# Editing a nanobody against a PPM-type phosphatase

The target was a PPM-type phosphatase domain-containing protein from Acidobacteriota.

Target sequence: MLRAFATTDRGPIRRTNEDAFVIDDELGVLIVADGMGGHAAGEVASRLAVEAIVGFLKRSHGEHEYSWPYGIEPHLSLNGNRLRTAIHLANRRVFRAGESHDEYTGMGTTVVCALIAGHQMIVGHVGDSRLYLLRDGLLTQTTQDDSWAAMVLGSSAFGPDAAQQHPMRNVLTNVLGAREQTDVHLQEQILAEGDRLLLCTDGLHGTLDLDALAAVLAEGTDARECADALVKKAIDGGTRDNVTALVAFCEGASHG

Starting nanobody, numbered sequentially rather than by an antibody scheme: EVQLVESGGGLVQAGGSLRLSCAASGSISGIDWMGWYRQAPGKQRVVVASISGGGSTFYSNSVKGRFTISRDNAKNTVYLQMNSLKPEDTAVYYCWLAKNLKYAYWGQGTQVTVSS

Modelled complex:
């Protein structure tokens, strides 16, 4: 059984909050998205992406017949392919909206999703919003950022410290909705009792280091306390961005 | 919308040279960095070279001394001069740019094939 709560804050500098989130217990889905674009287009992009993902997951829930417009990956489970398809459909929806309206030109969003059925967790992401897992006192980042710094580390052009100090370090190399096609990253994991999840935007993880995140997640008594404390610490720590924390506690093996 | 159009790819013998070019158009205000990455069959995308508006350059170790990146800011065009080509350089080469240090856009790619 997952108990989840999300806290979001515009932050002290931004005019609007372009982050979006969903907690849907019936579908077993958790989503955080970080929208970007001028003229409030970022909030449209993140909202459209979340809506498209939830919409497809509803259509493909249970015994309904559904289509695979983006094919089937043989290495993914059924739920893995459902989430993969949902994210590709979200990319198409945001891309088409951006083409249809001048005020939305250049809009896009990150997304990080957890689709949970029983002990199965499917993680899907595009961009630099992150999912962290706290297990047995150790916080690990499940997702790998779609950033210039990560790409440079893969090419061996710089050492880890130099890549993280580069002016381009946070430039996104993959975004949902900016192009007709996007790279959708999927992982499948098994959740255990006592696991705690954090889904968050860069307003949080760009401000608080791994030790600070781990301390709040480990010491909190419920998801709301953790989410509120994380967002407060990011704001007190001087974040310049929208900040969102979605926290989930795994209290058992129940899906329902 | 940003559009990137690559050209100059093709088939070349080892030791030969090619010059890639890429013109940016559309919503191109605020370009900070332009560059190239490549993807060989079955491999991850890797950075080849990048250049800032002020002329600062970065090269991957595998191409230093052989490849030269340059740009024409007035035309929003980036070039990659590739000399002393090796079969290991065979890949699809993608032009990319970054606006406002936020998001990178990339083109459809151009194939470079180096025969031994």
């Amino acid at each position: 059984m997952l108990r989840a709560f999300a806290t979001t804050d515009r932050g002290p500098i931004r005019r609007t909050n372009e982050d979006a989130f969903v907690i849907d217990d019936e579908l077993g889905v958790l989503i955080v998205a970080d929208g970007m674009g001028g003229h409030a287009a970022g909030e449209v992009a993140s909202r459209l992406a979340v809506e498209a993902i939830v919409g497809f997951l509803k259509r493909s829930h249970g015994e309904h017949e559904y289509s695979w417009p983006y094919g089937i990956e043989p290495h993914l489970s059924l739920n893995g392919n459902r989430l993969r398809t949902a994210i590709h459909l979200a990319n198409r929806r945001v891309f088409r909206a951006g083409e249809s309206h001048d005020e939305y030109t250049g809009m896009g969003t990150t997304v990080v999703c957890a689709l949970i059925a029983g002990h199965q967790m499917i993680v899907g992401h595009v961009g630099d919003s992150r999912l962290y897992l706290l297990r047995d006192g150790l916080l690990t980042q499940t997702t790998q950022d779609d950033s210039w710094a990560a790409m440079v580390l893969g090419s061996s052009a710089f050492g880890p410290d130099a890549a993280q100090q580069h002016p381009m370090r946070n430039v996104l190399t993959n975004v949902l909705g900016a192009r007709e096609q996007t790279d959708v990253h999927l992982q499948e994991q098994i959740l255990a009792e006592g696991d705690r999840l954090l889904l968050c935007t860069d307003g949080l993880h760009g401000t608080l280091d791994l030790d600070a995140l781990a301390a709040v997640l480990a010491e909190g008594t419920d998801a709301r306390e953790c989410a509120d404390a994380l967002v407060k610490k990011a704001i007190d720590g001087g974040t310049r961005d929208n900040v969102t924390a979605l926290v989930a506690f795994c209290e058992g093996a129940s899906h329902g | 919308e940003v559009q990137l159009v690559e050209s100059g790819g093709g088939l070349v013998q080892a030791g030969g040279s090619l010059r890639l070019s890429c013109a940016a158009s559309g919503s191109i205000s605020g370009i900070d960095w332009m560059g190239w990455y490549r993807q060989a069959p079955g491999k991850q995308r890797v950075v080849v070279a990048s250049i800032s508006g002020g002329g600062s350059t970065f090269y991957s170790n595998s191409v230093k001394g052989r490849f030269t990146i340059s740009r024409d800011n007035a035309k929003n065009t980036v070039y990659l001069q590739m000399n002393s080509l090796k079969p290991e350089d065979t890949a699809v080469y993608y032009c990319w740019l970054a606006k406002n240090l936020k998001y990178a856009y990339w083109g459809q790619g151009t194939q470079v094939t180096v025969s031994s």

Structures and outcomes alike were computed, not measured, with each effect reflecting how a structure prediction model rated the interface.

## 1. L101W

Replacing leucine with tryptophan in the binder's CDR3, L101W, gave a predicted loss. Neither the starting design nor this variant could be placed on the target with confidence, so there were no reliable contacts to explain the result. Tryptophan offers more hydrophobic surface than leucine, but its large, rigid ring system helps only where there is room for it. The starting design remained the reference, the best design so far and the basis for the next edit.

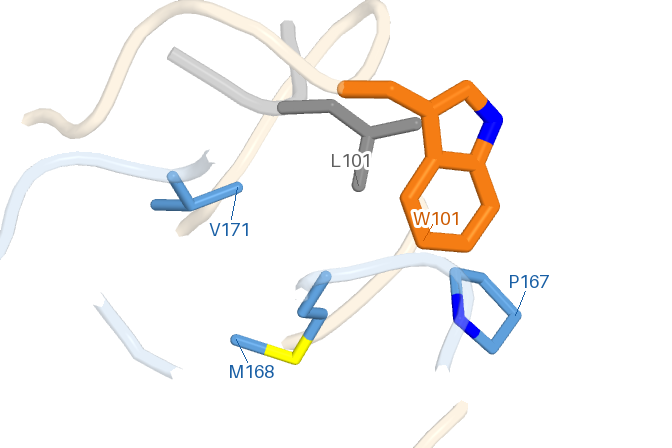
The L101W edit near target P167, M168 and V171, with the old side chain in gray, the new one in orange and target residues in blue. Each close-up shows one of several predicted models, with close polar atoms joined by dashes; a bond that most other predictions lack is treated as absent in the text.

## 2. A98S and A104L

With A98S and A104L made together in CDR3, the modelled interface improved. The nanobody now adopted a well-defined position on the target. Binder L104 packed against target V171, and its backbone formed a hydrogen bond with the backbone of target L172. Binder S98 only grazed target M168 and V171.

Leucine reaches farther than alanine and could plausibly help seat CDR3 against this hydrophobic target loop, while serine might influence the shape of CDR3 itself. Neither edit was tested alone, so the gain belonged to the pair. Both were carried into the new reference.

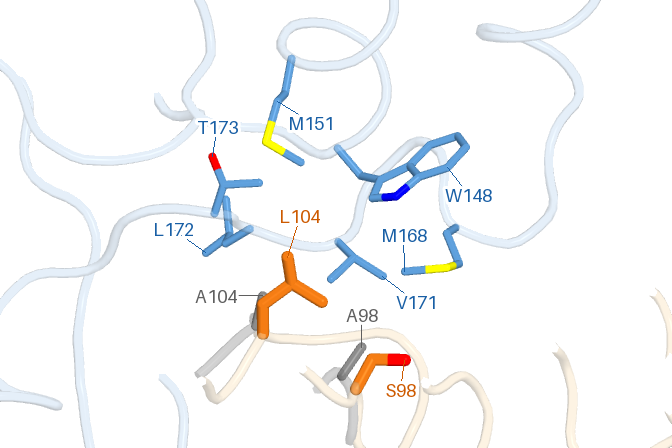
A98S and A104L, shown with target W148, M151, M168, V171, L172 and T173.

## 3. F58Y

The CDR2 edit F58Y left predicted affinity essentially unchanged. Binder F58 had rested against target F158 and H166. Tyrosine kept those contacts and also reached target P167, while binder S60 came to lie against target A157.

Tyrosine is phenylalanine with an added hydroxyl, and the shared ring probably did much the same job in both designs. Additional contacts need not make a better interface. The reference kept F58.

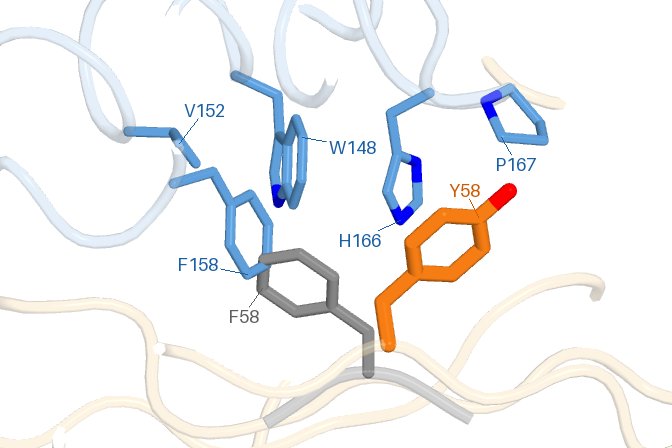
F58Y alongside target W148, V152, F158, H166 and P167.

## 4. Y105F

Y105F, which removed a hydroxyl from CDR3, was predicted to be tolerated but brought no gain. Both the old tyrosine and the new phenylalanine made only glancing contact with target R179. With so little of the side chain engaged, the hydroxyl apparently contributed little to the interface. The edit was not carried forward.

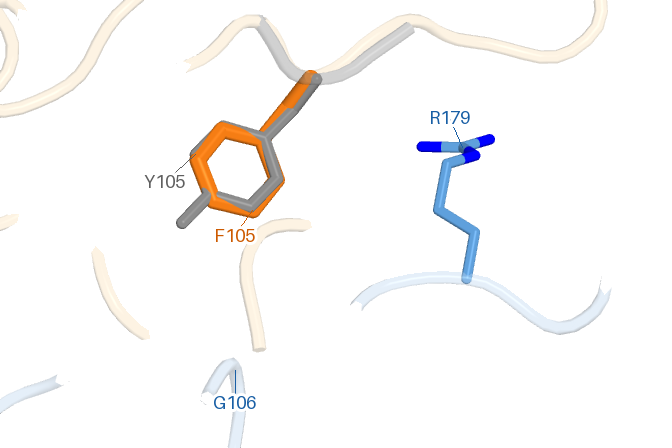
Y105F with target G106 and R179.

## 5. L101V and L104Q

Predicted affinity fell sharply when L101V and L104Q were combined in CDR3. In the reference, binder L101 lay against target M168 and V171, while binder L104 also contacted V171 and made the backbone hydrogen bond to target L172. The variant no longer had a dependable placement.

Valine is shorter than leucine and branches closer to the backbone, and glutamine brings a polar amide to a hydrophobic spot. Either change could have undermined the packing around target V171, and this variant could not separate them. Both edits were discarded.

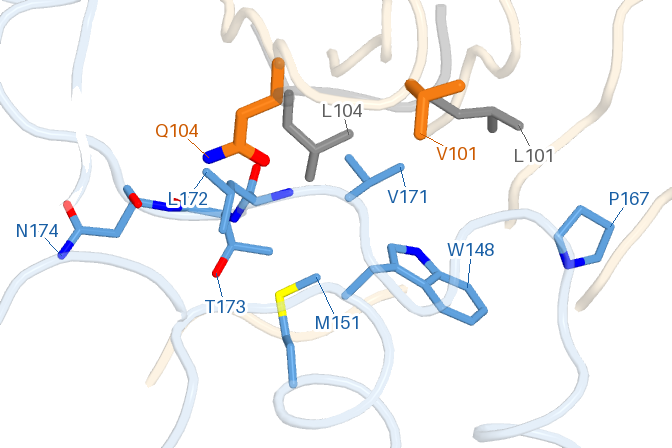
The L101V and L104Q variant laid onto the earlier design's pose, with target residues including W148, M151, V171 and L172.

## 6. L101Y and Y103V

The CDR3 pair L101Y and Y103V produced a large predicted loss. Before the edits, binder Y103 had spread across target L172, N174, V175 and A178, and binder L101 had covered target M168 and V171. Afterwards, the model could not settle on a binding arrangement.

Valine is unlikely to span the surface that a tyrosine ring covers, and tyrosine at 101 put a longer, flatter group in the place of leucine. Since both changed at once, the cost of Y103V itself remained unknown. The reference stayed as it was.

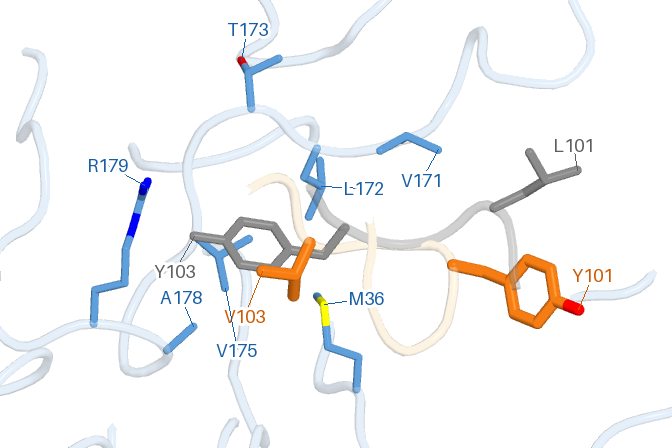
L101Y and Y103V among target residues including M36, V171, L172, V175 and A178.

## 7. L101I and L104G

The modelled interface deteriorated severely with L101I and L104G. Both CDR3 leucines had pressed against target V171, and without them the nanobody's position became uncertain.

Isoleucine matches leucine in size but branches at a different carbon, so it may fit the same surface differently. Glycine can still form a backbone hydrogen bond like the one to target L172, but it has no side chain to pack and makes a loop more flexible. Either edit, or both, could have been responsible, and neither was kept.

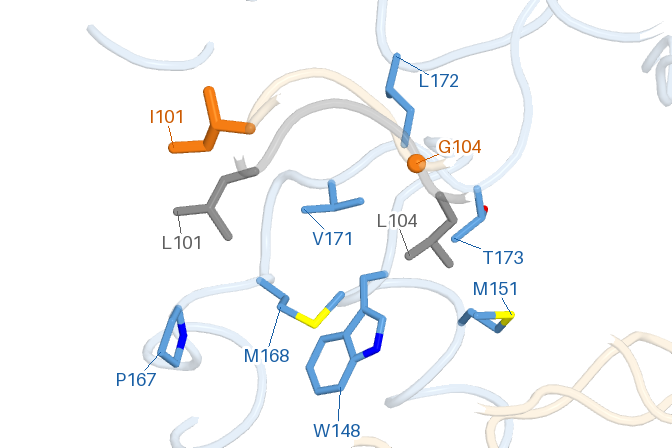
L101I and L104G, with target residues including W148, M168, V171, L172 and T173.

## 8. L101Y

On its own, L101Y was predicted to be highly damaging. The packing of binder L101 against target M168 and V171 gave way to a complex too uncertain to interpret.

This single edit showed that tyrosine at 101 was sufficient for a large loss, so variant 6 could not be read as evidence against Y103V. A reasonable inference is that this patch of methionine and valine suited the compact aliphatic shape of leucine better than an aromatic ring with a polar tip. The reference retained L101.

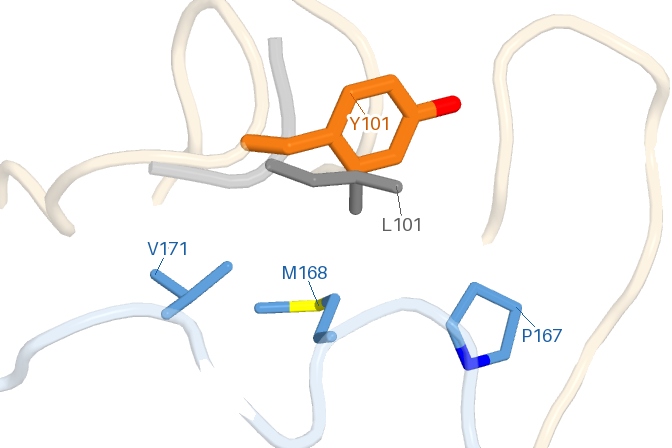
L101Y beside target P167, M168 and V171.

## 9. L101F and Y105F

Combining L101F with Y105F in CDR3 made predicted affinity fall. The variant lacked a trustworthy pose, so the fate of the contacts from binder position 101 to target M168 and V171 could not be followed.

Y105F had been neutral alone, which pointed to L101F as the likelier cause. The loss was milder than with L101Y, suggesting that the hydroxyl was part of tyrosine's problem but that the ring also fitted poorly. That reading agreed with the loss for tryptophan in the starting design. Neither edit was adopted.

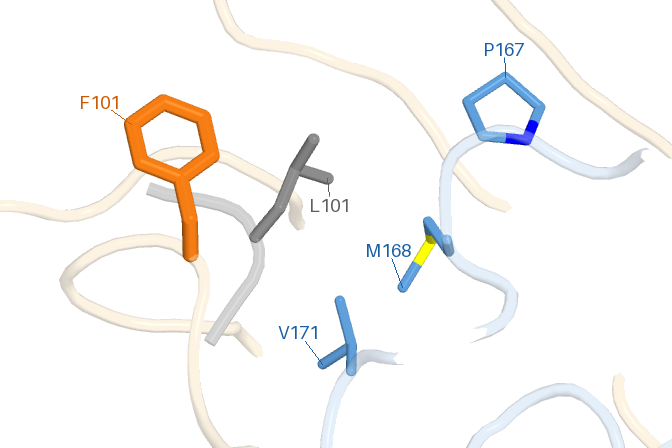
L101F next to target P167, M168 and V171.

## 10. F58Q

Predicted affinity rose with F58Q in CDR2. Binder F58 had packed against both F158 and H166 of the target, whereas glutamine kept the contact with F158 and formed a hydrogen bond to H166. Contacts also appeared elsewhere, between binder V47 and target F158, binder S60 and target A157, and binder L104 and target W148.

Glutamine can lay its methylene groups against a ring while offering its amide to a polar partner. That combination may have suited a site bordered by phenylalanine and histidine, although the wider adjustments could also have contributed. F58Q joined A98S and A104L in the reference.

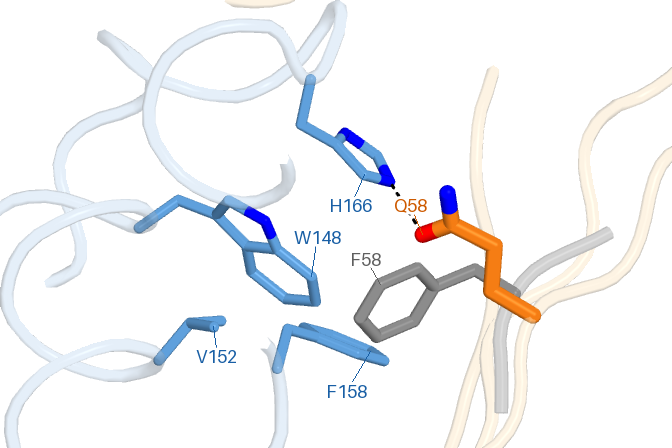
F58Q with target W148, V152, F158 and H166.

## 11. W33Y and Q58F

W33Y in CDR1, together with the reversion Q58F in CDR2, yielded neither a predicted gain nor a loss. Binder W33 had contacted target H166, P167 and M168, and the smaller tyrosine retained H166 and M168. Binder F58 sat against target A157 and F158, with no hydrogen bond to H166. The contacts that binder V47, S60 and L104 had gained in variant 10 disappeared.

These losses did not explain the neutral outcome. Y33 might have offset the reversion, but it was never tested alone. The reference kept W33 and Q58.

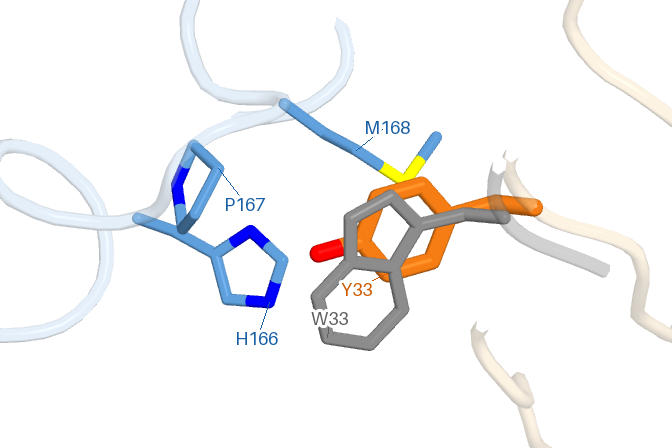
W33Y against target H166, P167 and M168.

## 12. K102Y

The modelled interface held steady after the CDR3 edit K102Y. Lysine and tyrosine both made a backbone-to-backbone hydrogen bond with target L172. The tyrosine also packed against target M36, while binder V47 lost its contact with target F158.

Exchanging a charged side chain for an aromatic one with so little effect suggested that this position contributed mainly through its backbone. K102 stayed in the reference.

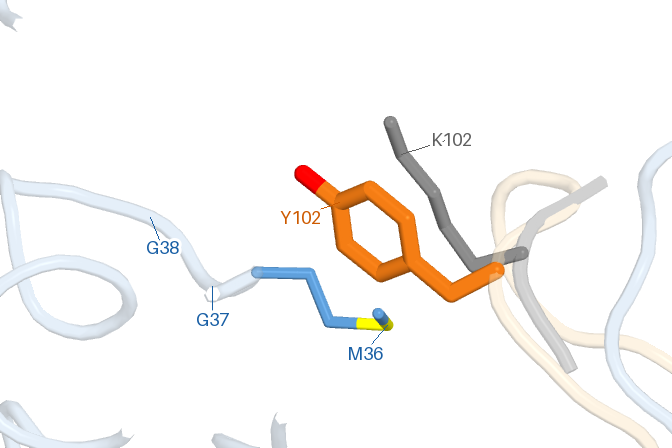
K102Y near target M36, G37 and G38.

## 13. Q58H

A predicted loss followed Q58H in CDR2. Like glutamine, histidine contacted target F158 and hydrogen-bonded to target H166, and it also packed against H166. Elsewhere, binder W96 and L104 lost contact with target W148, as did binder V47 with target F158.

A hydrogen bond to target H166 was therefore not enough to reproduce glutamine's advantage. The stiffer imidazole may have satisfied its local partners at the expense of the fit elsewhere. The reference retained Q58.

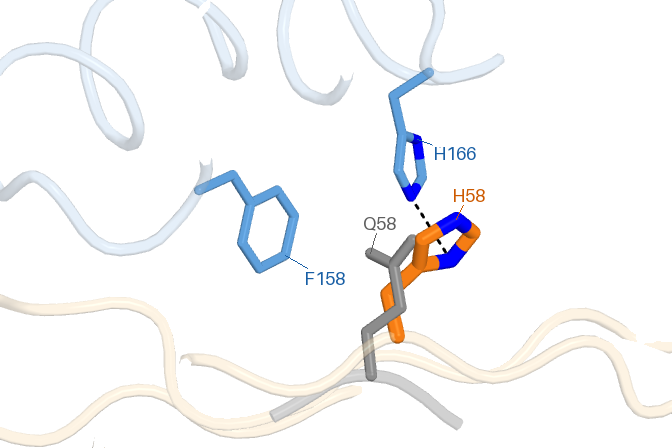
Q58H with target F158 and H166.

## 14. S50P

The CDR2 edit S50P was predicted to be strongly advantageous. Binder S50 had only brushed target W148 and H166, whereas proline packed against target W148 and F158. The gain came even though binder V47 lost contact with target F158 and binder L104 with target W148, so those contacts were evidently dispensable here.

Proline's nonpolar ring often sits well against aromatic side chains, and it probably filled this site better than a small, polar serine. It also restricts the backbone, which may have steadied CDR2. The edit was kept.

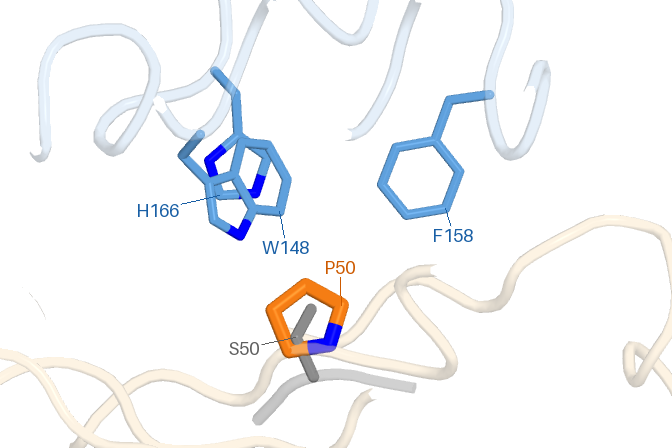
S50P beside target W148, F158 and H166.

## What this target wants from a binder

Variant 14 was the best design overall, carrying S50P, F58Q, A98S and A104L. It showed a large predicted gain over the starting nanobody, and its interface was modelled with confidence.

Final sequence: EVQLVESGGGLVQAGGSLRLSCAASGSISGIDWMGWYRQAPGKQRVVVAPISGGGSTQYSNSVKGRFTISRDNAKNTVYLQMNSLKPEDTAVYYCWLSKNLKYLYWGQGTQVTVSS

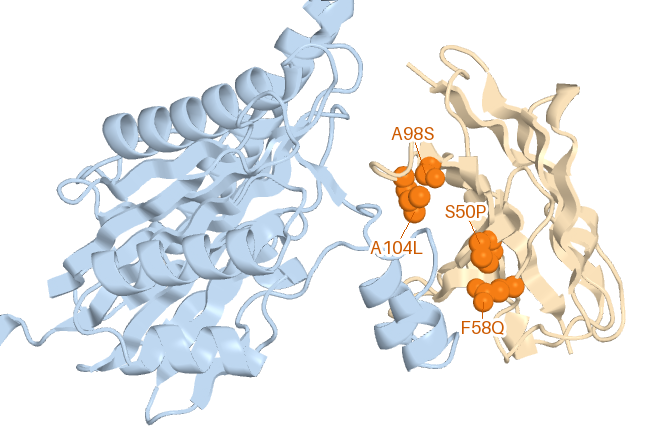
The whole final complex, with the target in pale blue, the binder in pale orange and the side chains that differ from the start as orange spheres.

The predictions favored a CDR3 that paired its backbone with a target loop and surrounded that pairing with hydrophobic packing. In the final design, binder K102 and L104 hydrogen-bonded to the backbone of target L172. Binder L101 covered target M168 and V171, and binder L104 met target V171 and T173. Binder Y103 lay across target M36, L172, V175 and A178 and hydrogen-bonded to the backbone of target G106. Leucine was the preferred residue at both 101 and 104, although L104 arrived together with S98 and was only ever changed in paired edits.

Around target W148, F158 and H166, the predictions favored proline at binder position 50 for nonpolar packing and a flexible, polar glutamine at 58. Binder W33 and W96 added aromatic packing against target M168. The framework also took part, though it was never edited: binder V46, V47, S60 and N61 met the target stretch from W148 to A157, and binder W106 rested against target T173 and R179.

Binder positions 102 and 105 tolerated the substitutions tried, without benefit. The predictions argued against aromatic residues at 101, histidine in place of Q58, and replacing L101 and L104 together.